Target, a bacterial mechanosensitive ion channel family protein: MASAITTNYSLPERELSVRVQVGVSYDSDLEHVEKVTIEVAKEVMEEIVGDELSFEPFIRYHTFADFSINFTVIMRGREFMDQYILIHELVKKLHERYKKEGIEIPFPIRTVHMKETRP

Starting nanobody (VHH): QVQLQESGGGLVQAGGSLRLSCKASGIIFSIYAMTWYRQAPGKERELVALILRDGFTFTVDSVKGRFTISRDNVQNTVYLEMNNLKPEDTAVYYCNAFTLGPRQHYWGQGTQVTVSS

Computed backbone of the complex, before any changes:
């Protein structure tokens, strides 16, 4: 038997926190953004991780930036690879859902890029 | 019976190129995320690049711009195109297949890549 299967015999799966940074315009309804974002995060976690972790995703607003109110989406994965899949699927579904809901992701590039367009 | 067989390794001068292949059998290849890892002597195995079922790719910073992962779902093969190779890329390269339902990892036996100065 030469096949290698990655297992942690006798040890539990290693949970990890998966965190995604998001910004929305100051014009946004923050209760609506939070509700929509948590709904999407729940869908993504159910599809990728299932119910085994008994973890409810949430968001945390933390910064009033120049043109956005920034927050972190907190999810959990069962193992290392889950983070790449969860982040990928979350970003795709948030983009689609924010478009439907009229939630704007502002372009902070205008502020930063004007300061850095002179190399 | 699942098998992942890497090929394409070898000795190459710095600045050169290699293309690794990993052919899979015994799985429904199209539903697997495919990943390349590498392990240099005395070091832990580390991620190099991954490609998801839908074609999304991620490549670690140390090889970004030099290595490209791709997949061929008809030939059940994942590739790692390695360009501008450096001596620090010397390692055994391993192919990994992962799926969520059921949650399973499969590993190949590895292929040696040696980059000389």
């Amino acid at each position: 038997m030469a096949s290698a299967i990655t297992t942690n015999y006798s040890l539990p799966e290693r949970e990890l926190s998966v965190r995604v940074q998001v910004g929305v315009s100051y014009d946004s309804d923050l209760e609506h953004v939070e509700k929509v974002t948590i709904e999407v995060a729940k869908e993504v976690m159910e599809e990728i991780v299932g119910d085994e972790l008994s973890f409810e995703p949430f968001i945390r607003y933390h910064t009033f930036a120049d043109f956005s109110i920034n927050f972190t989406v907190i999810m959990r994965g069962r193992e290392f690879m889950d983070q790449y899949i969860l982040i990928h699927e979350l970003v795709k579904k948030l983009h689609e859902r924010y478009k439907k809901e009229g939630i704007e992701i502002p372009f902070p590039i205008r502020t930063v890029h004007m300061k850095e367009t002179r190399p | 019976q699942v098998q992942l067989q890497e090929s394409g390794g070898g000795l190459v001068q710095a600045g050169g190129s290699l293309r690794l292949s990993c052919k899979a059998s015994g799985i429904i290849f199209s539903i697997y995320a495919m990943t390349w890892y590498r392990q240099a002597p005395g070091k832990e195995r580390e991620l190099v690049a991954l490609i998801l079922r839908d074609g999304f790719t991620f490549t670690v910073d140390s090889v970004k711009g030099r290595f490209t992962i791709s997949r061929d779902n008809v030939q059940n093969t994942v590739y790692l195109e390695m360009n501008n190779l450096k001596p620090e890329d010397t390692a055994v390269y391993y192919c990994n297949a992962f799926t969520l339902g059921p949650r399973q990892h499969y590993w190949g036996q590895g292929t040696q890549v040696t980059v000389s100065s």

The site is largely helical, running from target Phe80 to Lys92, with loop residues Arg78 and Glu79 and the helix bearing Ile48 alongside. The binder's CDR2 initially faces target Met81, Tyr84, His88 and Lys92, while CDR3 covers Ile48, Ile85 and the region around Glu79. Both chains are numbered sequentially, without an antibody scheme. All structures and outcomes are computed, and none is confirmed by experiment. Each trial modifies the baseline, the best design so far.

## Trial 1

A33T/F56Y is predicted to strengthen binding and becomes the baseline. In CDR1, Ala33 has no stable contact, whereas threonine grazes target Met81 and Ile85. In CDR2, Tyr56 rests against target His88 as phenylalanine does. This trial alone cannot divide the credit.

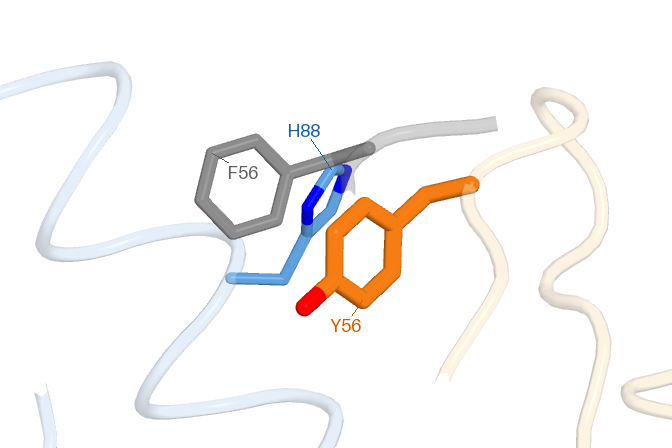
F56Y beside target His88, with the old side chain in gray, the new in orange and the target in blue. Here and below, any dashes link polar atoms that lie close in one sampled model; some don't hold up in repeat predictions, and the text doesn't count them.

## Trial 2

D54Y, in CDR2, is computed to be strongly unfavorable. Asp54 lies against target His88, hydrogen-bonds to it and forms a salt bridge with Lys92, despite the like-charged Glu89 nearby. Neutral tyrosine only brushes Lys92, so losing these polar bonds probably outweighs any relief from repulsion.

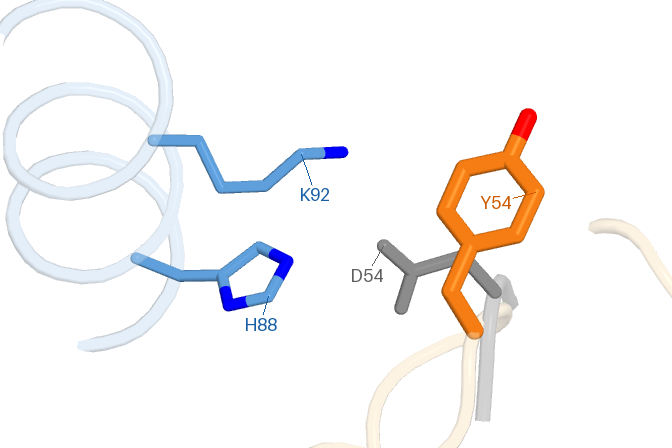
D54Y with target His88 and Lys92.

## Trial 3

Y56L/R103M comes out far behind in the prediction. In the baseline, Tyr56 meets target His88, while Arg103 in CDR3 forms salt bridges with target Glu79 and Asp82, hydrogen-bonds to the Ile48 backbone and leans on the like-charged Arg78. Methionine cannot supply those polar bonds, but the variant has no reliable placement and either swap could contribute.

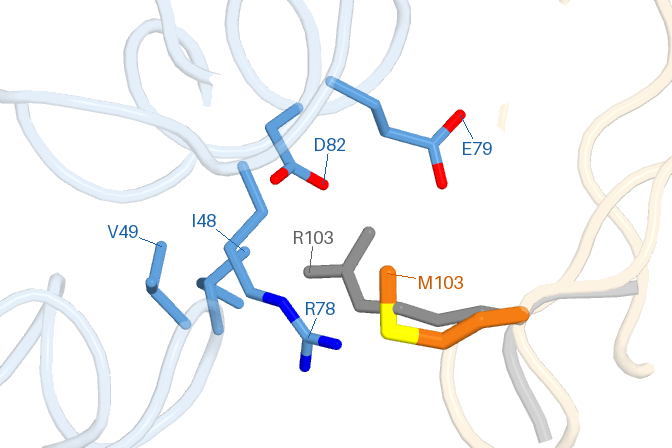
R103M overlaid on the baseline pose, near target Ile48, Arg78, Glu79 and Asp82.

## Trial 4

L50E/R103H is a much poorer predicted binder, and its position on the target is uncertain. Glutamate puts a charge where Leu50 of CDR2 meets target Tyr84. Histidine, shorter than arginine and mostly neutral, is unlikely to bridge target Glu79 and Asp82. Both are plausible costs.

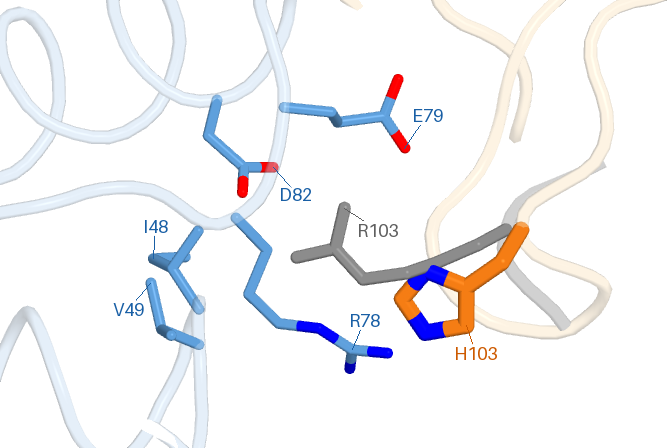
R103H overlaid on the baseline pose, near target Ile48, Arg78, Glu79 and Asp82.

## Trial 5

D54L is predicted to weaken binding sharply, and no dependable complex emerges. Leucine resembles aspartate in shape but can neither hydrogen-bond to target His88 nor pair with Lys92. Together with D54Y, this suggests that the carboxylate matters.

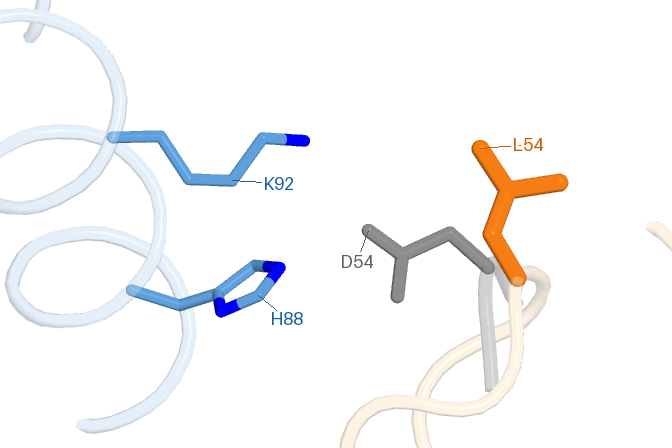
D54L overlaid on the baseline pose, with target His88 and Lys92.

## Trial 6

With L50A, the nanobody is expected to be a far weaker binder, and its placement is unresolved. A methyl group probably cannot reach target Tyr84 as leucine does, leaving a gap in the hydrophobic packing.

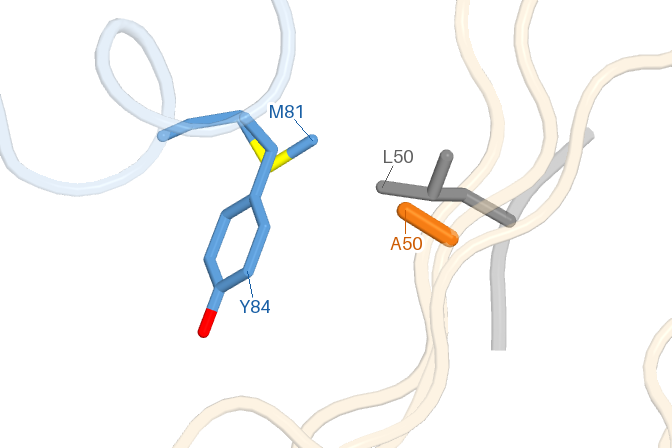
L50A with target Met81 and Tyr84.

## Trial 7

The reversion Y56F leaves predicted binding about the same, so Tyr56 stays. Either ring lies against target His88, although the pose moves. The hydroxyl appears dispensable, which points to Thr33 as the likelier source of the gain in trial 1.

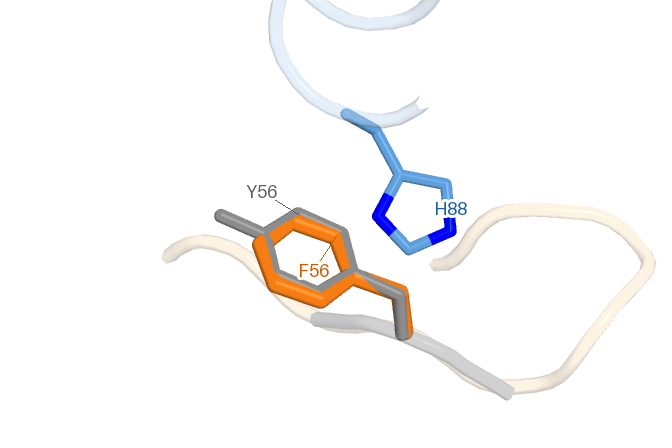
Y56F beside target His88.

## Trial 8

F98Y/H105F, both in CDR3, is computed to be highly unfavorable and gives no trustworthy pose. Phe98 sits against target Glu79, Met81 and Ile85, where an added hydroxyl may fit poorly. Phenylalanine at 105 cannot keep histidine's hydrogen bond to Glu79. The two effects cannot be separated.

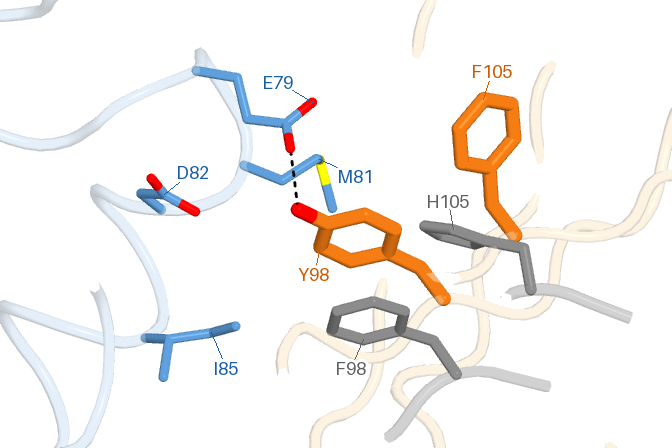
F98Y/H105F with target Glu79, Met81, Asp82 and Ile85.

## Trial 9

L52F, in CDR2, comes out ahead in the prediction and is carried forward. Leu52 contacts only target His88, whereas phenylalanine also reaches Tyr84 and Ile85 in an adjusted pose. The broader ring seems to cover adjacent turns of the helix more fully.

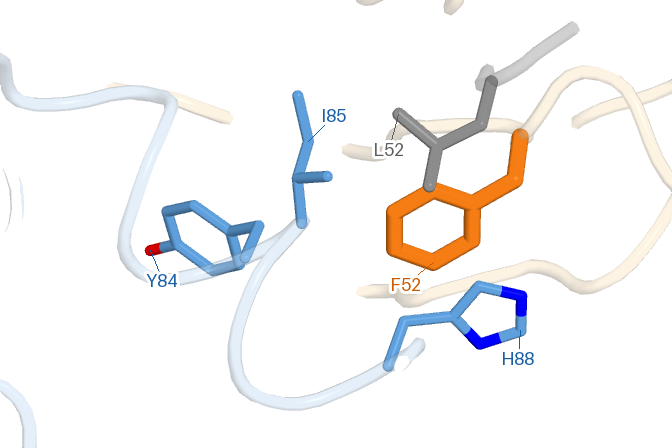
L52F with target Tyr84, Ile85 and His88.

## Trial 10

F52L/R103M is predicted to weaken binding greatly, leaving no credible pose. Leu52 gives up the ring that reaches target Tyr84 and Ile85, yet the previous baseline holds a defined pose with that leucine. Only R103M distinguishes this variant from that design, which implicates arginine's bonds to target Glu79, Asp82 and the Ile48 backbone.

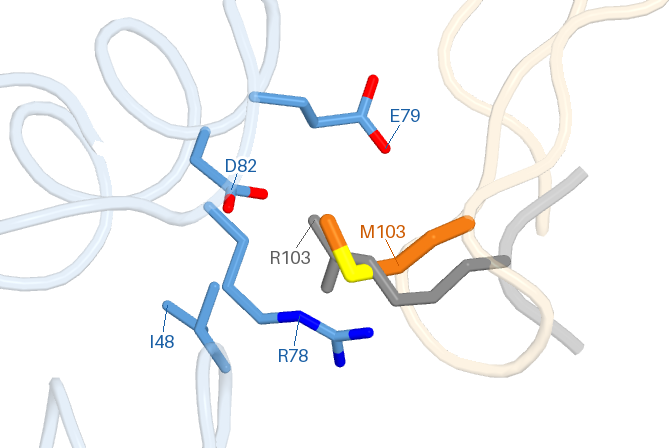
R103M overlaid on the baseline pose, near target Ile48, Arg78, Glu79 and Asp82.

## Trial 11

T35I, in CDR1, gives a poorer predicted binder. Both side chains touch target Met81, so the contacts do not explain the loss. The pose changes, perhaps to accommodate the bulkier isoleucine.

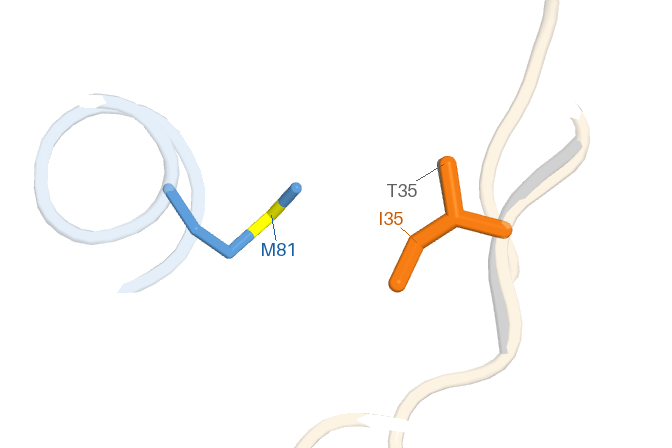
T35I beside target Met81, with the old binder overlaid on the new pose.

## Trial 12

Y56W/R103A falls far behind in the prediction and cannot be placed reliably. Alanine removes the charged group that pairs with target Glu79 and Asp82, consistent with the other Arg103 swaps. Tryptophan's larger ring beside target His88 may add a cost of its own.

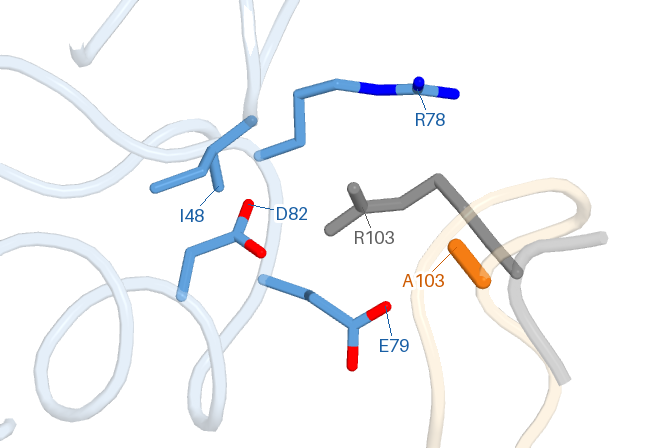
R103A overlaid on the baseline pose, near target Ile48, Arg78, Glu79 and Asp82.

## Trial 13

T59E is computed to be roughly neutral and is not kept. Neither residue at this CDR2 position makes lasting contact with the target, which probably explains why the added charge matters little.

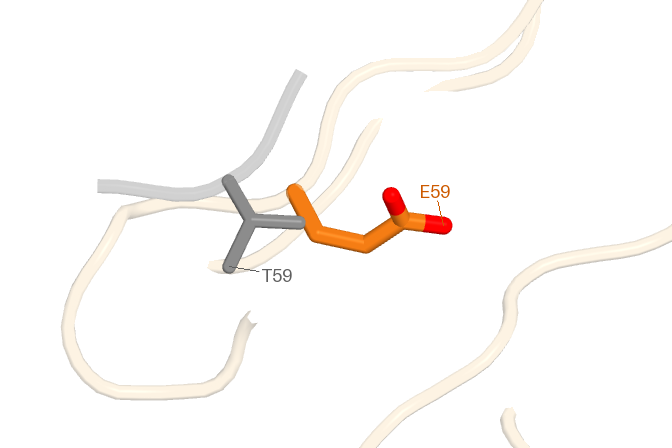
T59E, with no target residue close enough to draw.

## Trial 14

The F52N variant is expected to be a much weaker binder, and its pose is uncertain. Small, polar asparagine presumably cannot replace the ring's packing against target Tyr84, Ile85 and His88. The predicted order of phenylalanine, then leucine, then asparagine follows hydrophobic surface area.

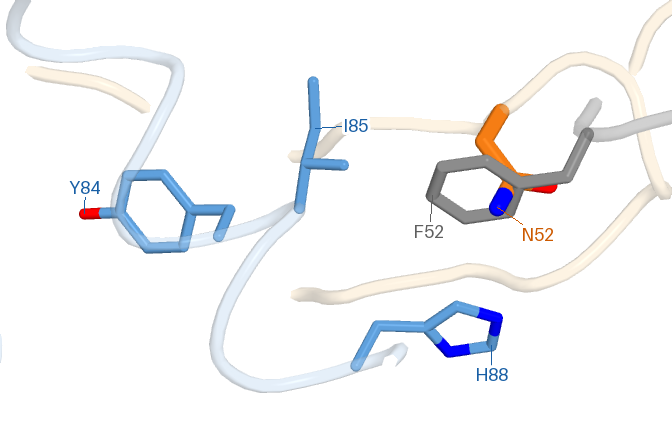
F52N with target Tyr84, Ile85 and His88.

## Trial 15

F98L is predicted to weaken binding severely. Phenylalanine nestles against target Glu79, Met81 and Ile85, whereas leucine only skims Asp82 and Ile85. As the pose moves, binder His105 gains packing against Glu79, but framework Tyr37 loses its contact with target Phe80. Hydrophobicity alone seems insufficient without the ring's size and shape.

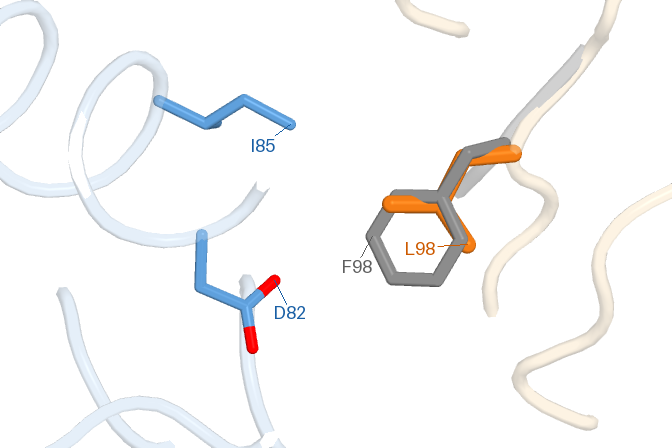
F98L near target Asp82 and Ile85, with the old binder overlaid on the new pose.

## Trial 16

F58Y, in CDR2, comes out about level in the prediction, and Phe58 remains. Both rings rest on target Tyr84 despite a change in pose, so the hydroxyl apparently adds little.

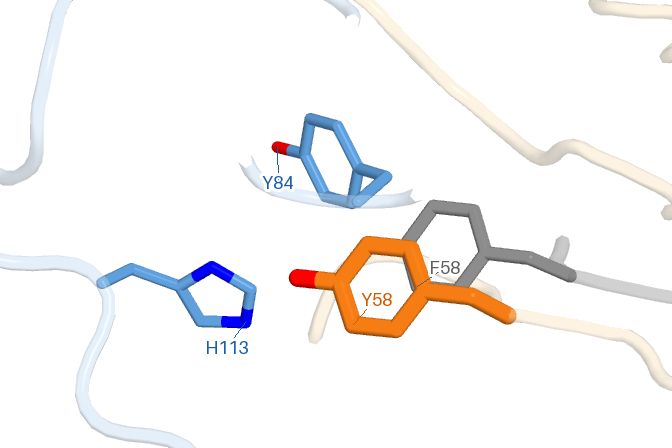
F58Y with target Tyr84 and His113.

## Trial 17

D54E/F58S is computed to be unfavorable. In an altered pose, Glu54 retains aspartate's interactions with target His88 and Lys92, while Ser58 scarcely reaches target Tyr84. Loss of the ring is the likelier cause, although the longer acid is not tested alone.

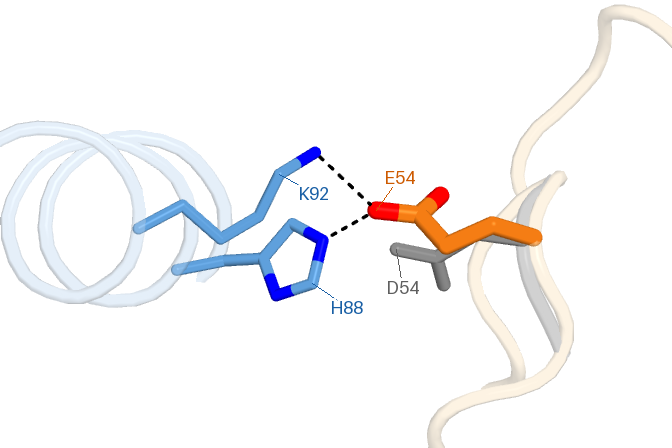
D54E near target His88 and Lys92, with the old binder overlaid on the new pose.

## Trial 18

L100V, in CDR3, yields a better predicted binder and is kept. Leucine presses against target Ile48, whereas valine lightly touches Glu47, Ile48 and Ile85. The shorter side chain may fit more easily, but these contacts do not clearly explain the gain.

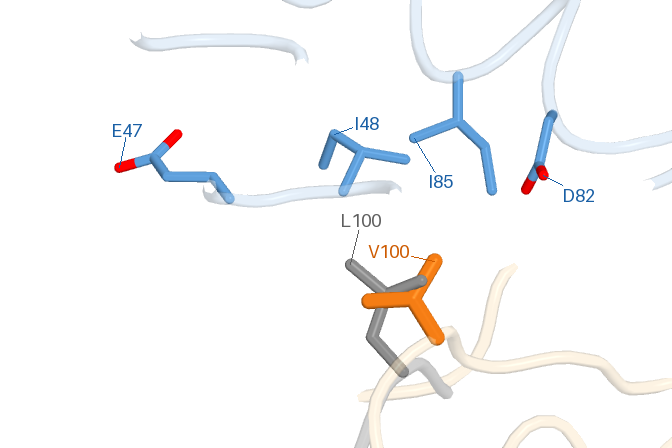
L100V with target Glu47, Ile48, Asp82 and Ile85.

## The resulting design

The best design overall carries A33T/L52F/F56Y/L100V: QVQLQESGGGLVQAGGSLRLSCKASGIIFSIYTMTWYRQAPGKERELVALIFRDGYTFTVDSVKGRFTISRDNVQNTVYLEMNNLKPEDTAVYYCNAFTVGPRQHYWGQGTQVTVSS

It is a far better predicted binder than the starting nanobody, with moderate confidence in the modelled interface.

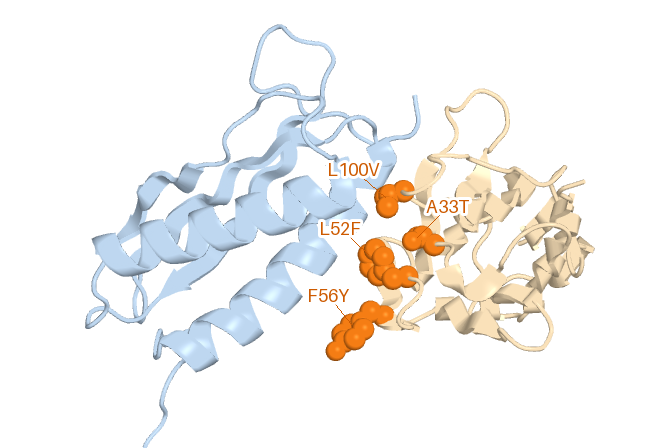
The final complex, with the target pale blue, the binder pale orange and side chains that differ from the start as orange spheres.

The predictions favor a hydrophobic center flanked by charged anchors. Binder Phe52 and Phe98 lay rings across target Met81, Tyr84, Ile85 and His88. Leu50 and probably a ring at 58 support the contact with Tyr84, while framework Tyr37 and Leu47, neither varied here, cover target Phe80. On one flank, binder Asp54 engages target His88 and Lys92. On the other, binder Arg103 pairs with target Glu79 and Asp82, and binder His105 hydrogen-bonds to Glu79.

Elsewhere on the binder, the predictions prefer valine to leucine at 100, probably favor threonine at 33, and accept phenylalanine or tyrosine at 56 and 58. They argue against removing the charge at 54 or 103, shrinking the side chains at 50, 52 or 98, and enlarging Thr35 to isoleucine.